# Side-chain swaps in a minibinder against dephospho-CoA kinase

The target is dephospho-CoA kinase from Candidatus Erwinia haradaeae.

Target sequence: MSYTVALTGGIGSGKSTVAHIFSNLGINVIDSDIIARQVLTPGQPDLLALHAYFGNDILMKNGFLNRIFLRDKICNSSNDREWINNLLHPTIRRIAYQQLLHSRSMWSLWVVPLLVENSLQNYVDRVLLVDVDPIIQLDRTMMRGNIQPEHIEKIMSIQADRFARISVADDIIDNSGSLDTLKTKVLALHKYYLSLAESRNKYLL

Starting binder sequence: RPRGLEEGTPAWRAARRRYLRPKLDEFQENFAEIGQFFADLSGDDDDIALFEFLDLSMYFADVAEELAQ

Computed backbone of the complex, before any changes:
């Protein structure tokens, strides 16, 4: 298993942007949201299970997942959401672990939005926090859609607070600035993580 | 060990309950609204925000089970 850096941050912090930049530098990115989309493609066991459970309405005419129907069940039915969670989480967790185990990049990025909430910091070699000023966090999340500020503030209040996230982080990347500034910071961290991964490998020998 | 609370002790569990209870109550009281928020973020495209809501719901199910003990 390669040197593993967990990437975490609150809603609207820019975790996906940071992960994308690392991926372009040749790092394997293990991301449960990407895995979730993959395991729900036509022919996959979990899509077949969704079809058996919900009937034809869960599928589009072309056999792909009806995402609007799935969203309705997740958001408006606690029983259906629980069933979906019990189906998907074991599959996603197993695949994420397999991807980490078989990763061949010098170090691996594991995207863990709920790292603090689930106390996962001790399962990785290093924790990278994508941090952003709360006002910027709110503004960026509002701009994704037609979303009221009080809704975003509720999400921010139920997630781990900023101090809790900072307290578990080994490294913090400030995403309050431009994309070009972010890319420069990410490149510097990548070089640092390459050196940490090499040092760990020499120590273990 | 730091001078803080040792994990698993009654004092640690009490502090953890005080931290988690308001968050659990907020999530439970506002579940449909929070779910609609993630649905609005998702739009018609593949959007990671909806699976983040799933993860959050699983986390708070675990919290609810923990606090019931």
């Amino acid at each position: 298993m390669s040197y593993t850096v967990a990437l975490t941050g609150g809603i609207g912090s820019g975790k996906s942007t940071v992960a994308h930049i690392f991926s372009n530098l040749g790092i394997n990115v293990i991301d449960s949201d990407i895995i979730a989309r993959q395991v729900l493609t036509p022919g996959q066991p979990d899509l077949l299970a969704l079809h058996a459970y919900f009937g034809n309405d869960i599928l589009m005419k072309n056999g792909f997942l009806n995402r609007i129907f799935l969203r309705d069940k997740i958001c408006n039915s606690s029983n259906d959401r629980e069933w979906i969670n019990n189906l998907l989480h074991p599959t996603i967790r197993r695949i994420a672990y397999q991807q980490l185990l078989h990763s061949r990049s010098m170090w691996s990025l594991w995207v863990v939005p709920l790292l603090v909430e689930n106390s996962l910091q001790n399962y990785v070699d290093r924790v990278l926090l994508v941090d952003v000023d709360p006002i910027i966090q709110l503004d960026r999340t509002m701009m994704r859609g037609n979303i009221q500020p009080e809704h975003i503030e509720k999400i921010m209040s139920i997630q781990a607070d900023r101090f809790a996230r900072i307290s578990v982080a080994d490294d913090i990347i400030d995403n309050s600035g431009s994309l070009d500034t972010l890319k420069t910071k990410v490149l510097a961290l990548h070089k640092y993580y390459l050196s940490l991964a090499e040092s760990r490998n020499k120590y273990l020998l | 060990r730091p001078r803080g609370l040792e994990e698993g002790t009654p004092a640690w569990r009490a502090a953890r309950r005080r931290y988690l209870r308001p968050k659990l109550d907020e999530f439970q009281e506002n579940f449909a609204e929070i779910g609609q928020f993630f649905a609005d973020l998702s739009g018609d495209d593949d959007d990671i925000a909806l699976f983040e809501f799933l993860d959050l719901s699983m986390y708070f199910a675990d919290v609810a089970e923990e606090l019931a003990q």

All structures and binding changes described here come from computational modelling of the interface, not from measurement.

## p.Tyr59His

The first candidate alters binder Tyr59, which rests against target Glu117 from helix 2. After p.Tyr59His, the binder is predicted to bind as before. Histidine keeps that contact and hydrogen-bonds to target Asn118 and the Glu117 backbone, perhaps only replacing bonds to water. The starting design is retained.

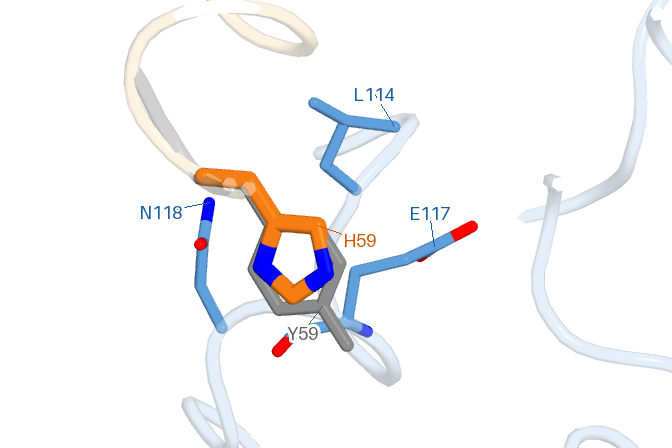
The p.Tyr59His swap, with the old side chain gray, the new one orange, and target Leu114, Glu117 and Asn118 blue. Each close-up shows one of several predicted models, with close polar atoms joined by dashes; the text follows the consensus of the predictions, so the two can differ.

## p.Phe31Ala

Binder Phe31, in helix 1, packs against target Cys75 and Arg81. Per the model, p.Phe31Ala probably enhances recognition of the target. Alanine only grazes those residues, while binder Asp47 and Glu52 gain salt bridges to target Arg67 and Lys15, respectively. Removing the ring may let the helices settle more favorably. The swap is carried forward.

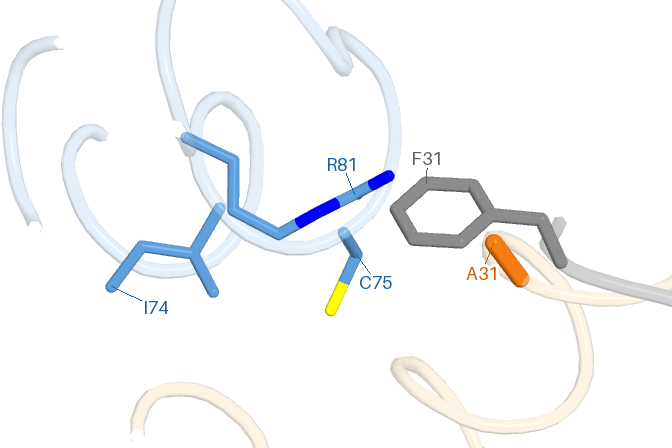
The p.Phe31Ala swap beside target Ile74, Cys75 and Arg81.

## p.Arg3Lys

Binder Arg3 sits in a loop without lasting target contact. The p.Arg3Lys swap is expected to leave binding as is. Lysine keeps the charge and is equally unengaged, which probably explains the result. It is not kept.

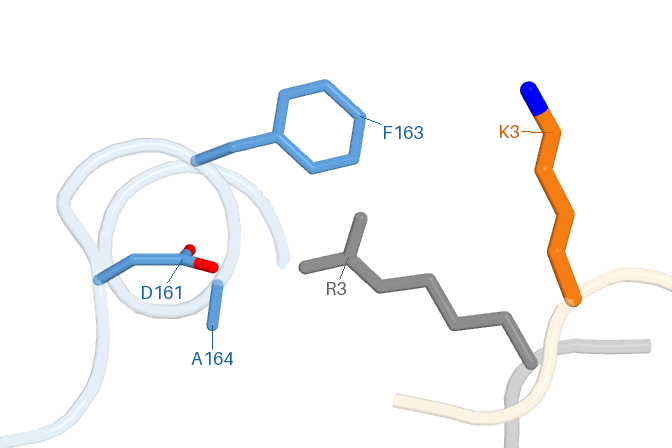
The p.Arg3Lys swap with target Asp161, Phe163 and Ala164.

## p.Arg1Ile

Arg1, at the binder's amino terminus, also lacks a stable partner. Binding-wise, the p.Arg1Ile variant is predicted to be unchanged. Isoleucine reaches target Ala164 and binder Arg3 meets target Phe163, but contacts from a presumably mobile tail may be worth little. Arg1 stays.

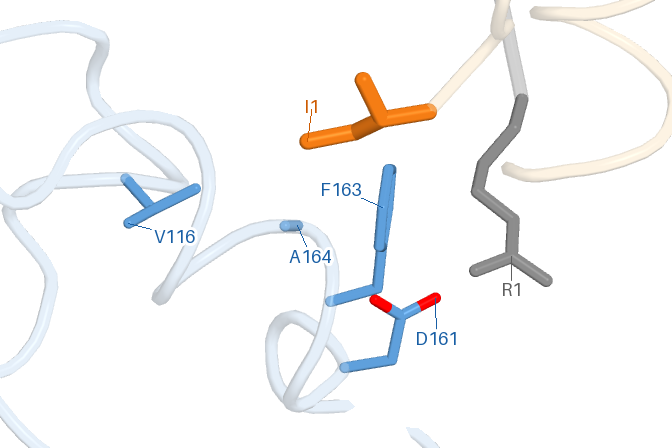
The p.Arg1Ile swap with target Val116, Phe163 and Ala164.

## p.Tyr19Phe and p.Ile48Val

Binder Tyr19, in helix 1, brushes target Asp161 and Ala160, while binder Ile48, in helix 2, lies against target Asp33. For the variant combining p.Tyr19Phe and p.Ile48Val, the computed binding result is parity with the best design so far. Phe19 has no persistent contact and Val48 still meets Asp33, so the deleted hydroxyl and methyl groups seem dispensable. Neither swap is kept.

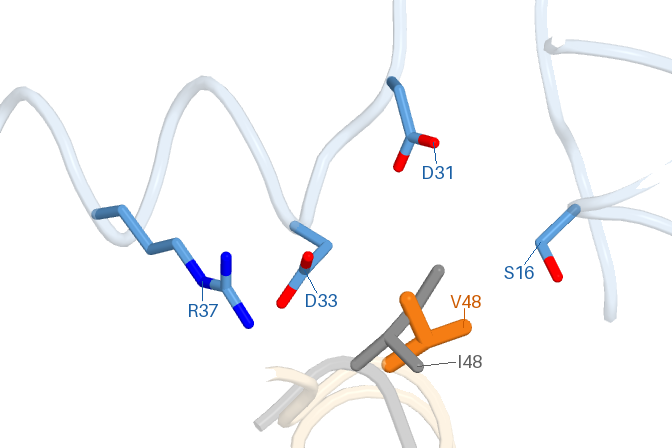
The p.Ile48Val swap with target Ser16, Asp31, Asp33 and Arg37.

## p.Phe37Thr

Binder Phe37, in helix 1, lies among target Ile11, Thr141, Ile147, Ile152 and Ile155. After p.Phe37Thr, the modelled binder likely binds tighter. Threonine retains only the Ile155 contact, and binder Leu41 gains packing against target Ile147. The ring may have crowded this largely hydrophobic patch, so touching more residues need not mean fitting better. Thr37 is carried forward.

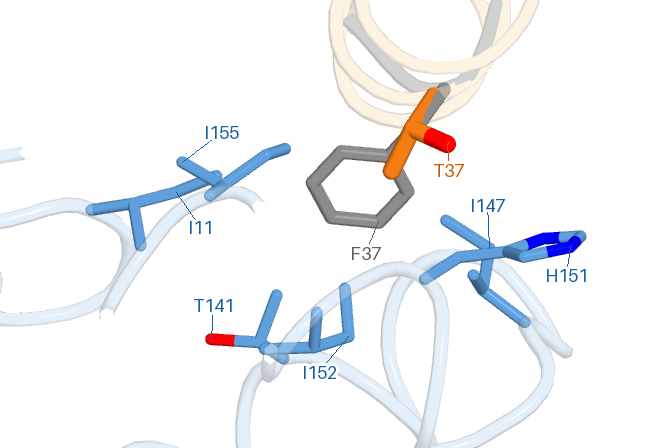
The p.Phe37Thr swap among target Ile11, Thr141, Ile147, Ile152 and Ile155.

## p.Leu41Trp

One turn along helix 1, binder Leu41 contacts target Ile11, Thr141 and Ile147. Per the model, p.Leu41Trp probably leaves recognition intact. Tryptophan lies against target Gly12, Thr141 and Arg144, apparently trading one set of contacts for an equivalent one. Leucine is retained.

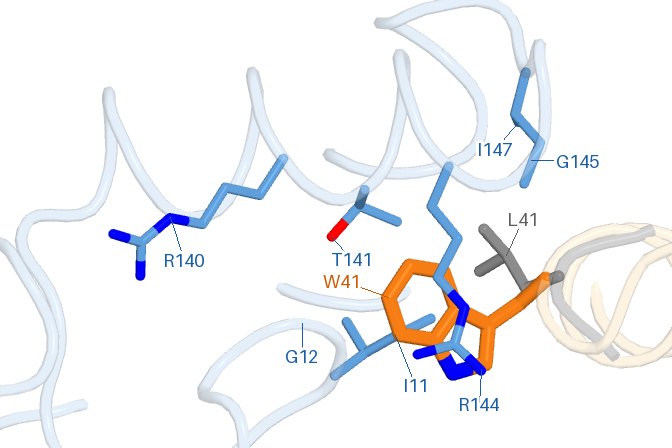
The p.Leu41Trp swap with target Ile11, Gly12, Thr141, Arg144 and Ile147.

## p.Glu26Ile and p.Ile48Ser

Binder Glu26, in helix 1, leans on target Lys154 and Ile158, and binder Ile48 on target Asp33. Together, p.Glu26Ile and p.Ile48Ser are expected to improve binding. Both new residues keep the same partners, and binder Ser57 moves its hydrogen bond from target Arg81 to Asn85. Isoleucine may better suit Ile158 and the aliphatic stem of Lys154, while serine may better suit the charged Asp33. Neither swap is tested alone, so the credit cannot be divided. Both are carried forward.

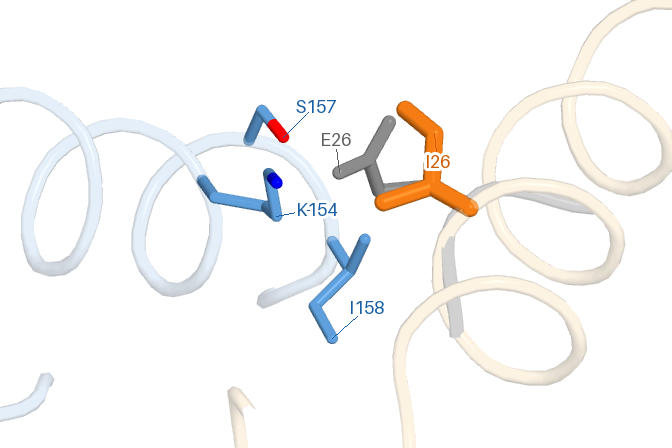
The p.Glu26Ile swap beside target Lys154, Ser157 and Ile158.

## p.Phe51Tyr

Binder Phe51, in helix 2, packs against target Ala36 and Leu40. In predicted binding, the p.Phe51Tyr variant is unchanged. Tyrosine touches target Asp33 and Ala36 instead, suggesting that this partly polar site accommodates either ring. Phenylalanine stays.

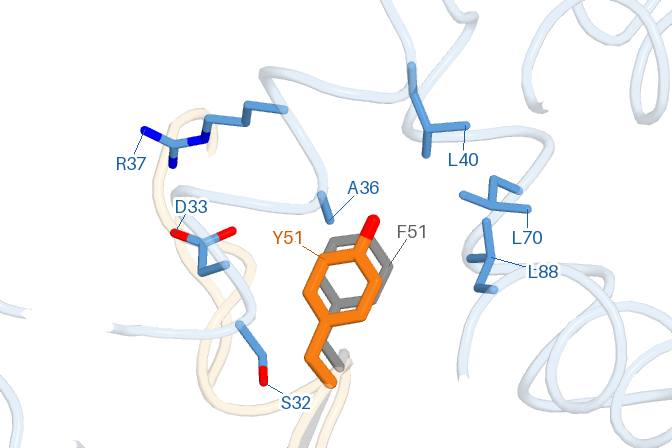
The p.Phe51Tyr swap with target Asp33, Ala36 and Leu40.

## p.Glu52Met and p.Phe60Asn

In helix 2, binder Glu52 forms a salt bridge with target Lys15 and touches Pro113, while binder Phe60 rests on target Ile158. With p.Glu52Met and p.Phe60Asn, computed binding shows a loss relative to the best design so far. Met52 keeps Pro113 but loses the salt bridge, and Asn60 makes no lasting contact. Either the missing charge pair or the missing hydrophobic cover could be responsible. The candidate is set aside.

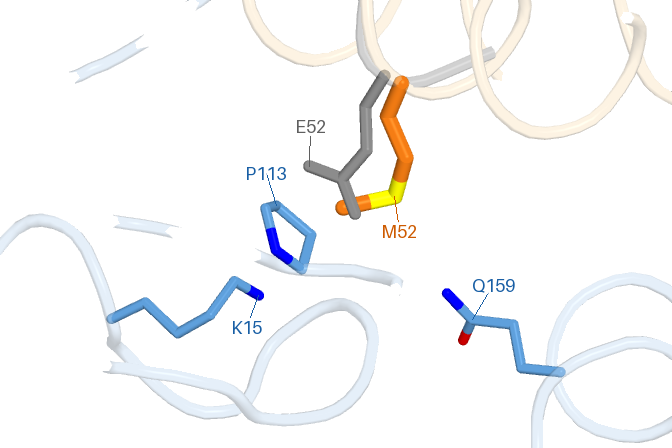
The p.Glu52Met swap with target Lys15, Pro113 and Gln159.

## p.Gln36Ile and p.Asp47His

Binder Gln36, in helix 1, skims target Cys75, whereas binder Asp47, in helix 2, forms salt bridges with target Arg67 and Arg71. After p.Gln36Ile and p.Asp47His, the binder is predicted to bind far more loosely. The model cannot place it reliably, so its new contacts are unknown. Losing the carboxylate that pairs with both arginines is a plausible cause, although the swap at position 36 may contribute. Neither is kept.

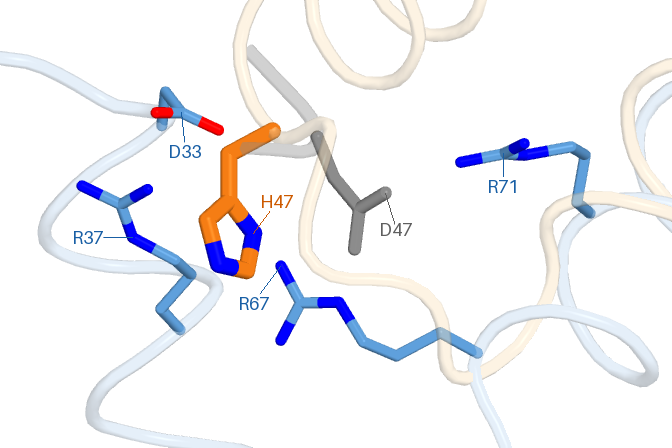
The p.Asp47His swap, laid onto the earlier design's pose, with target Arg37, Arg67 and Arg71.

## p.Tyr59Phe

This candidate returns to binder Tyr59, still against target Glu117. According to the model, p.Tyr59Phe probably preserves recognition of the target. Phenylalanine makes the same contact, implying that the hydroxyl adds little. Tyrosine is retained.

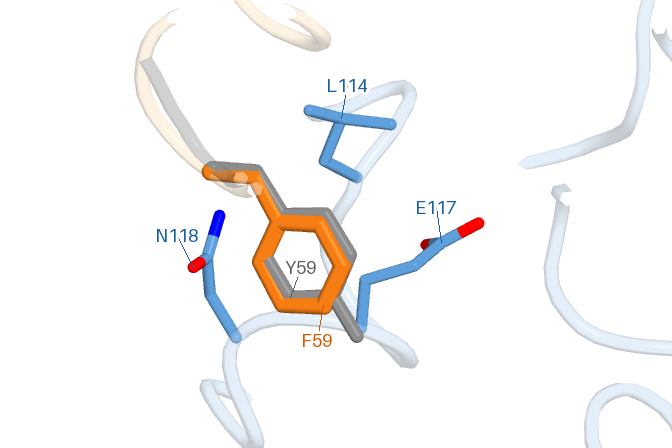
The p.Tyr59Phe swap beside target Leu114, Glu117 and Asn118.

## p.Arg1Gln and p.Leu41Ser

Binder Arg1 now grazes target Ala164. Binder Leu41 packs against target Ile11, Thr141, Arg144 and Ile147, with a backbone hydrogen bond to Arg144. The pair p.Arg1Gln and p.Leu41Ser is expected to leave binding as is. Gln1 brushes target Val116, and Ser41 scarcely reaches leucine's former partners. The contacts do not explain why losing this packing costs so little. Neither swap is kept.

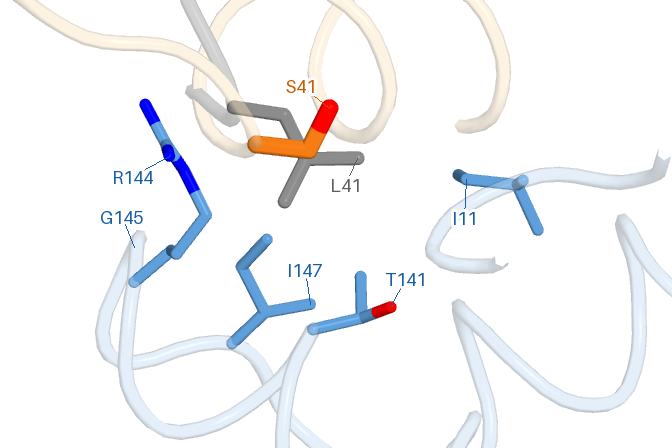
The p.Leu41Ser swap with target Ile11, Thr141, Arg144 and Ile147.

## p.Ala39Ser

Binder Ala39, in helix 1, sits against target Arg71. Binding-wise, the p.Ala39Ser variant is modelled as unchanged. Serine lightly touches target Arg71 and Cys75, and is probably similar enough in size to disturb little. Alanine stays.

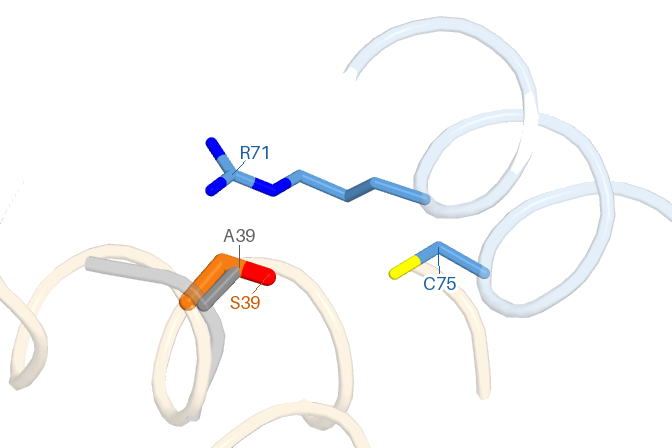
The p.Ala39Ser swap beside target Arg71 and Cys75.

## p.Glu52Met

Binder Glu52, the partner of target Lys15 and Pro113, is now swapped alone. For p.Glu52Met, predicted binding is on a par with the best design so far. Methionine packs against target Pro113 and Leu114, perhaps offsetting the lost salt bridge. The earlier paired loss therefore points to p.Phe60Asn, alone or in combination. Glutamate is retained.

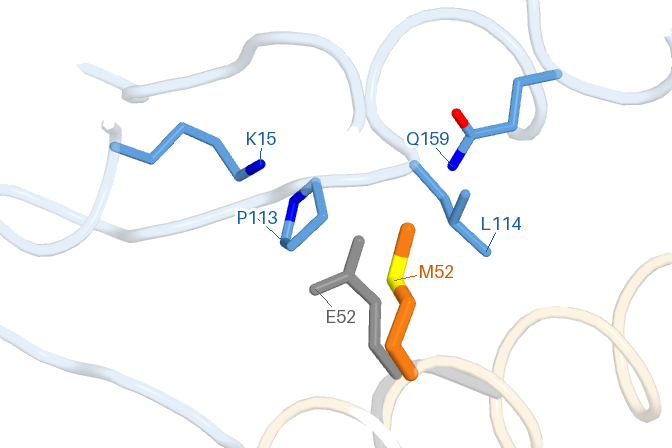
The p.Glu52Met swap with target Lys15, Pro113 and Leu114.

## p.Ser48Arg and p.Ser57Thr

In helix 2, binder Ser48 touches target Asp33, while binder Ser57 touches target Arg81 and hydrogen-bonds to Asn85. After p.Ser48Arg and p.Ser57Thr, the binder is predicted to bind as before. Arg48 contacts target Ser16 and Asp33 and forms a salt bridge with Asp31, whereas Thr57 keeps Arg81 but loses the hydrogen bond. These effects may cancel, or each may be small. Neither swap is kept.

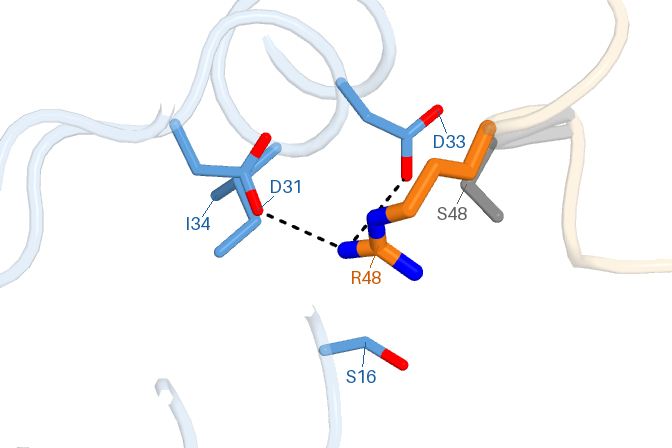
The p.Ser48Arg swap with target Ser16, Asp31 and Asp33.

## The resulting design

The best design overall carries p.Glu26Ile, p.Phe31Ala, p.Phe37Thr and p.Ile48Ser. It is predicted to bind far better than the start, with a confidently modelled interface.

Final sequence: RPRGLEEGTPAWRAARRRYLRPKLDIFQENAAEIGQTFADLSGDDDDSALFEFLDLSMYFADVAEELAQ

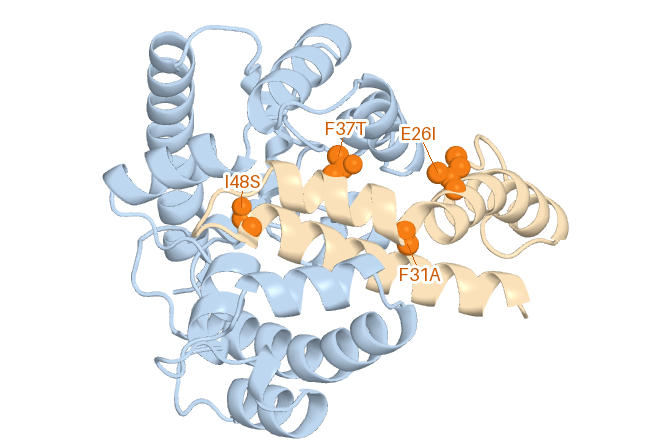
The final complex, with the target pale blue, the binder pale orange, and side chains that differ from the start as orange spheres.

## What the target asks of a binder

The predictions favor hydrophobic cover of target Ile155 and Ile158, supplied mainly by binder Ile26, Phe27, Ile34, Phe38 and Phe60. Binder Leu50, Phe53 and Leu54 similarly cover target Ile74. Acidic residues complement the target's basic side chains: binder Asp47 pairs with Arg67 and Arg71, binder Asp46 with Arg37, and binder Glu33 with Lys154. Many of these positions are never varied, so their roles rest on modelled contacts alone.

Smaller side chains are favored over phenylalanine at binder positions 31 and 37, as is isoleucine at 26 combined with serine at 48. Binder positions 1, 3, 19, 39, 41, 51, 52, 57 and 59 each tolerate substitution, and an added hydrogen bond or salt bridge does not reliably improve predicted binding. The predictions argue against giving up the aromatic ring at binder position 60 and, most strongly, against replacing Asp47 with histidine while also placing isoleucine at position 36.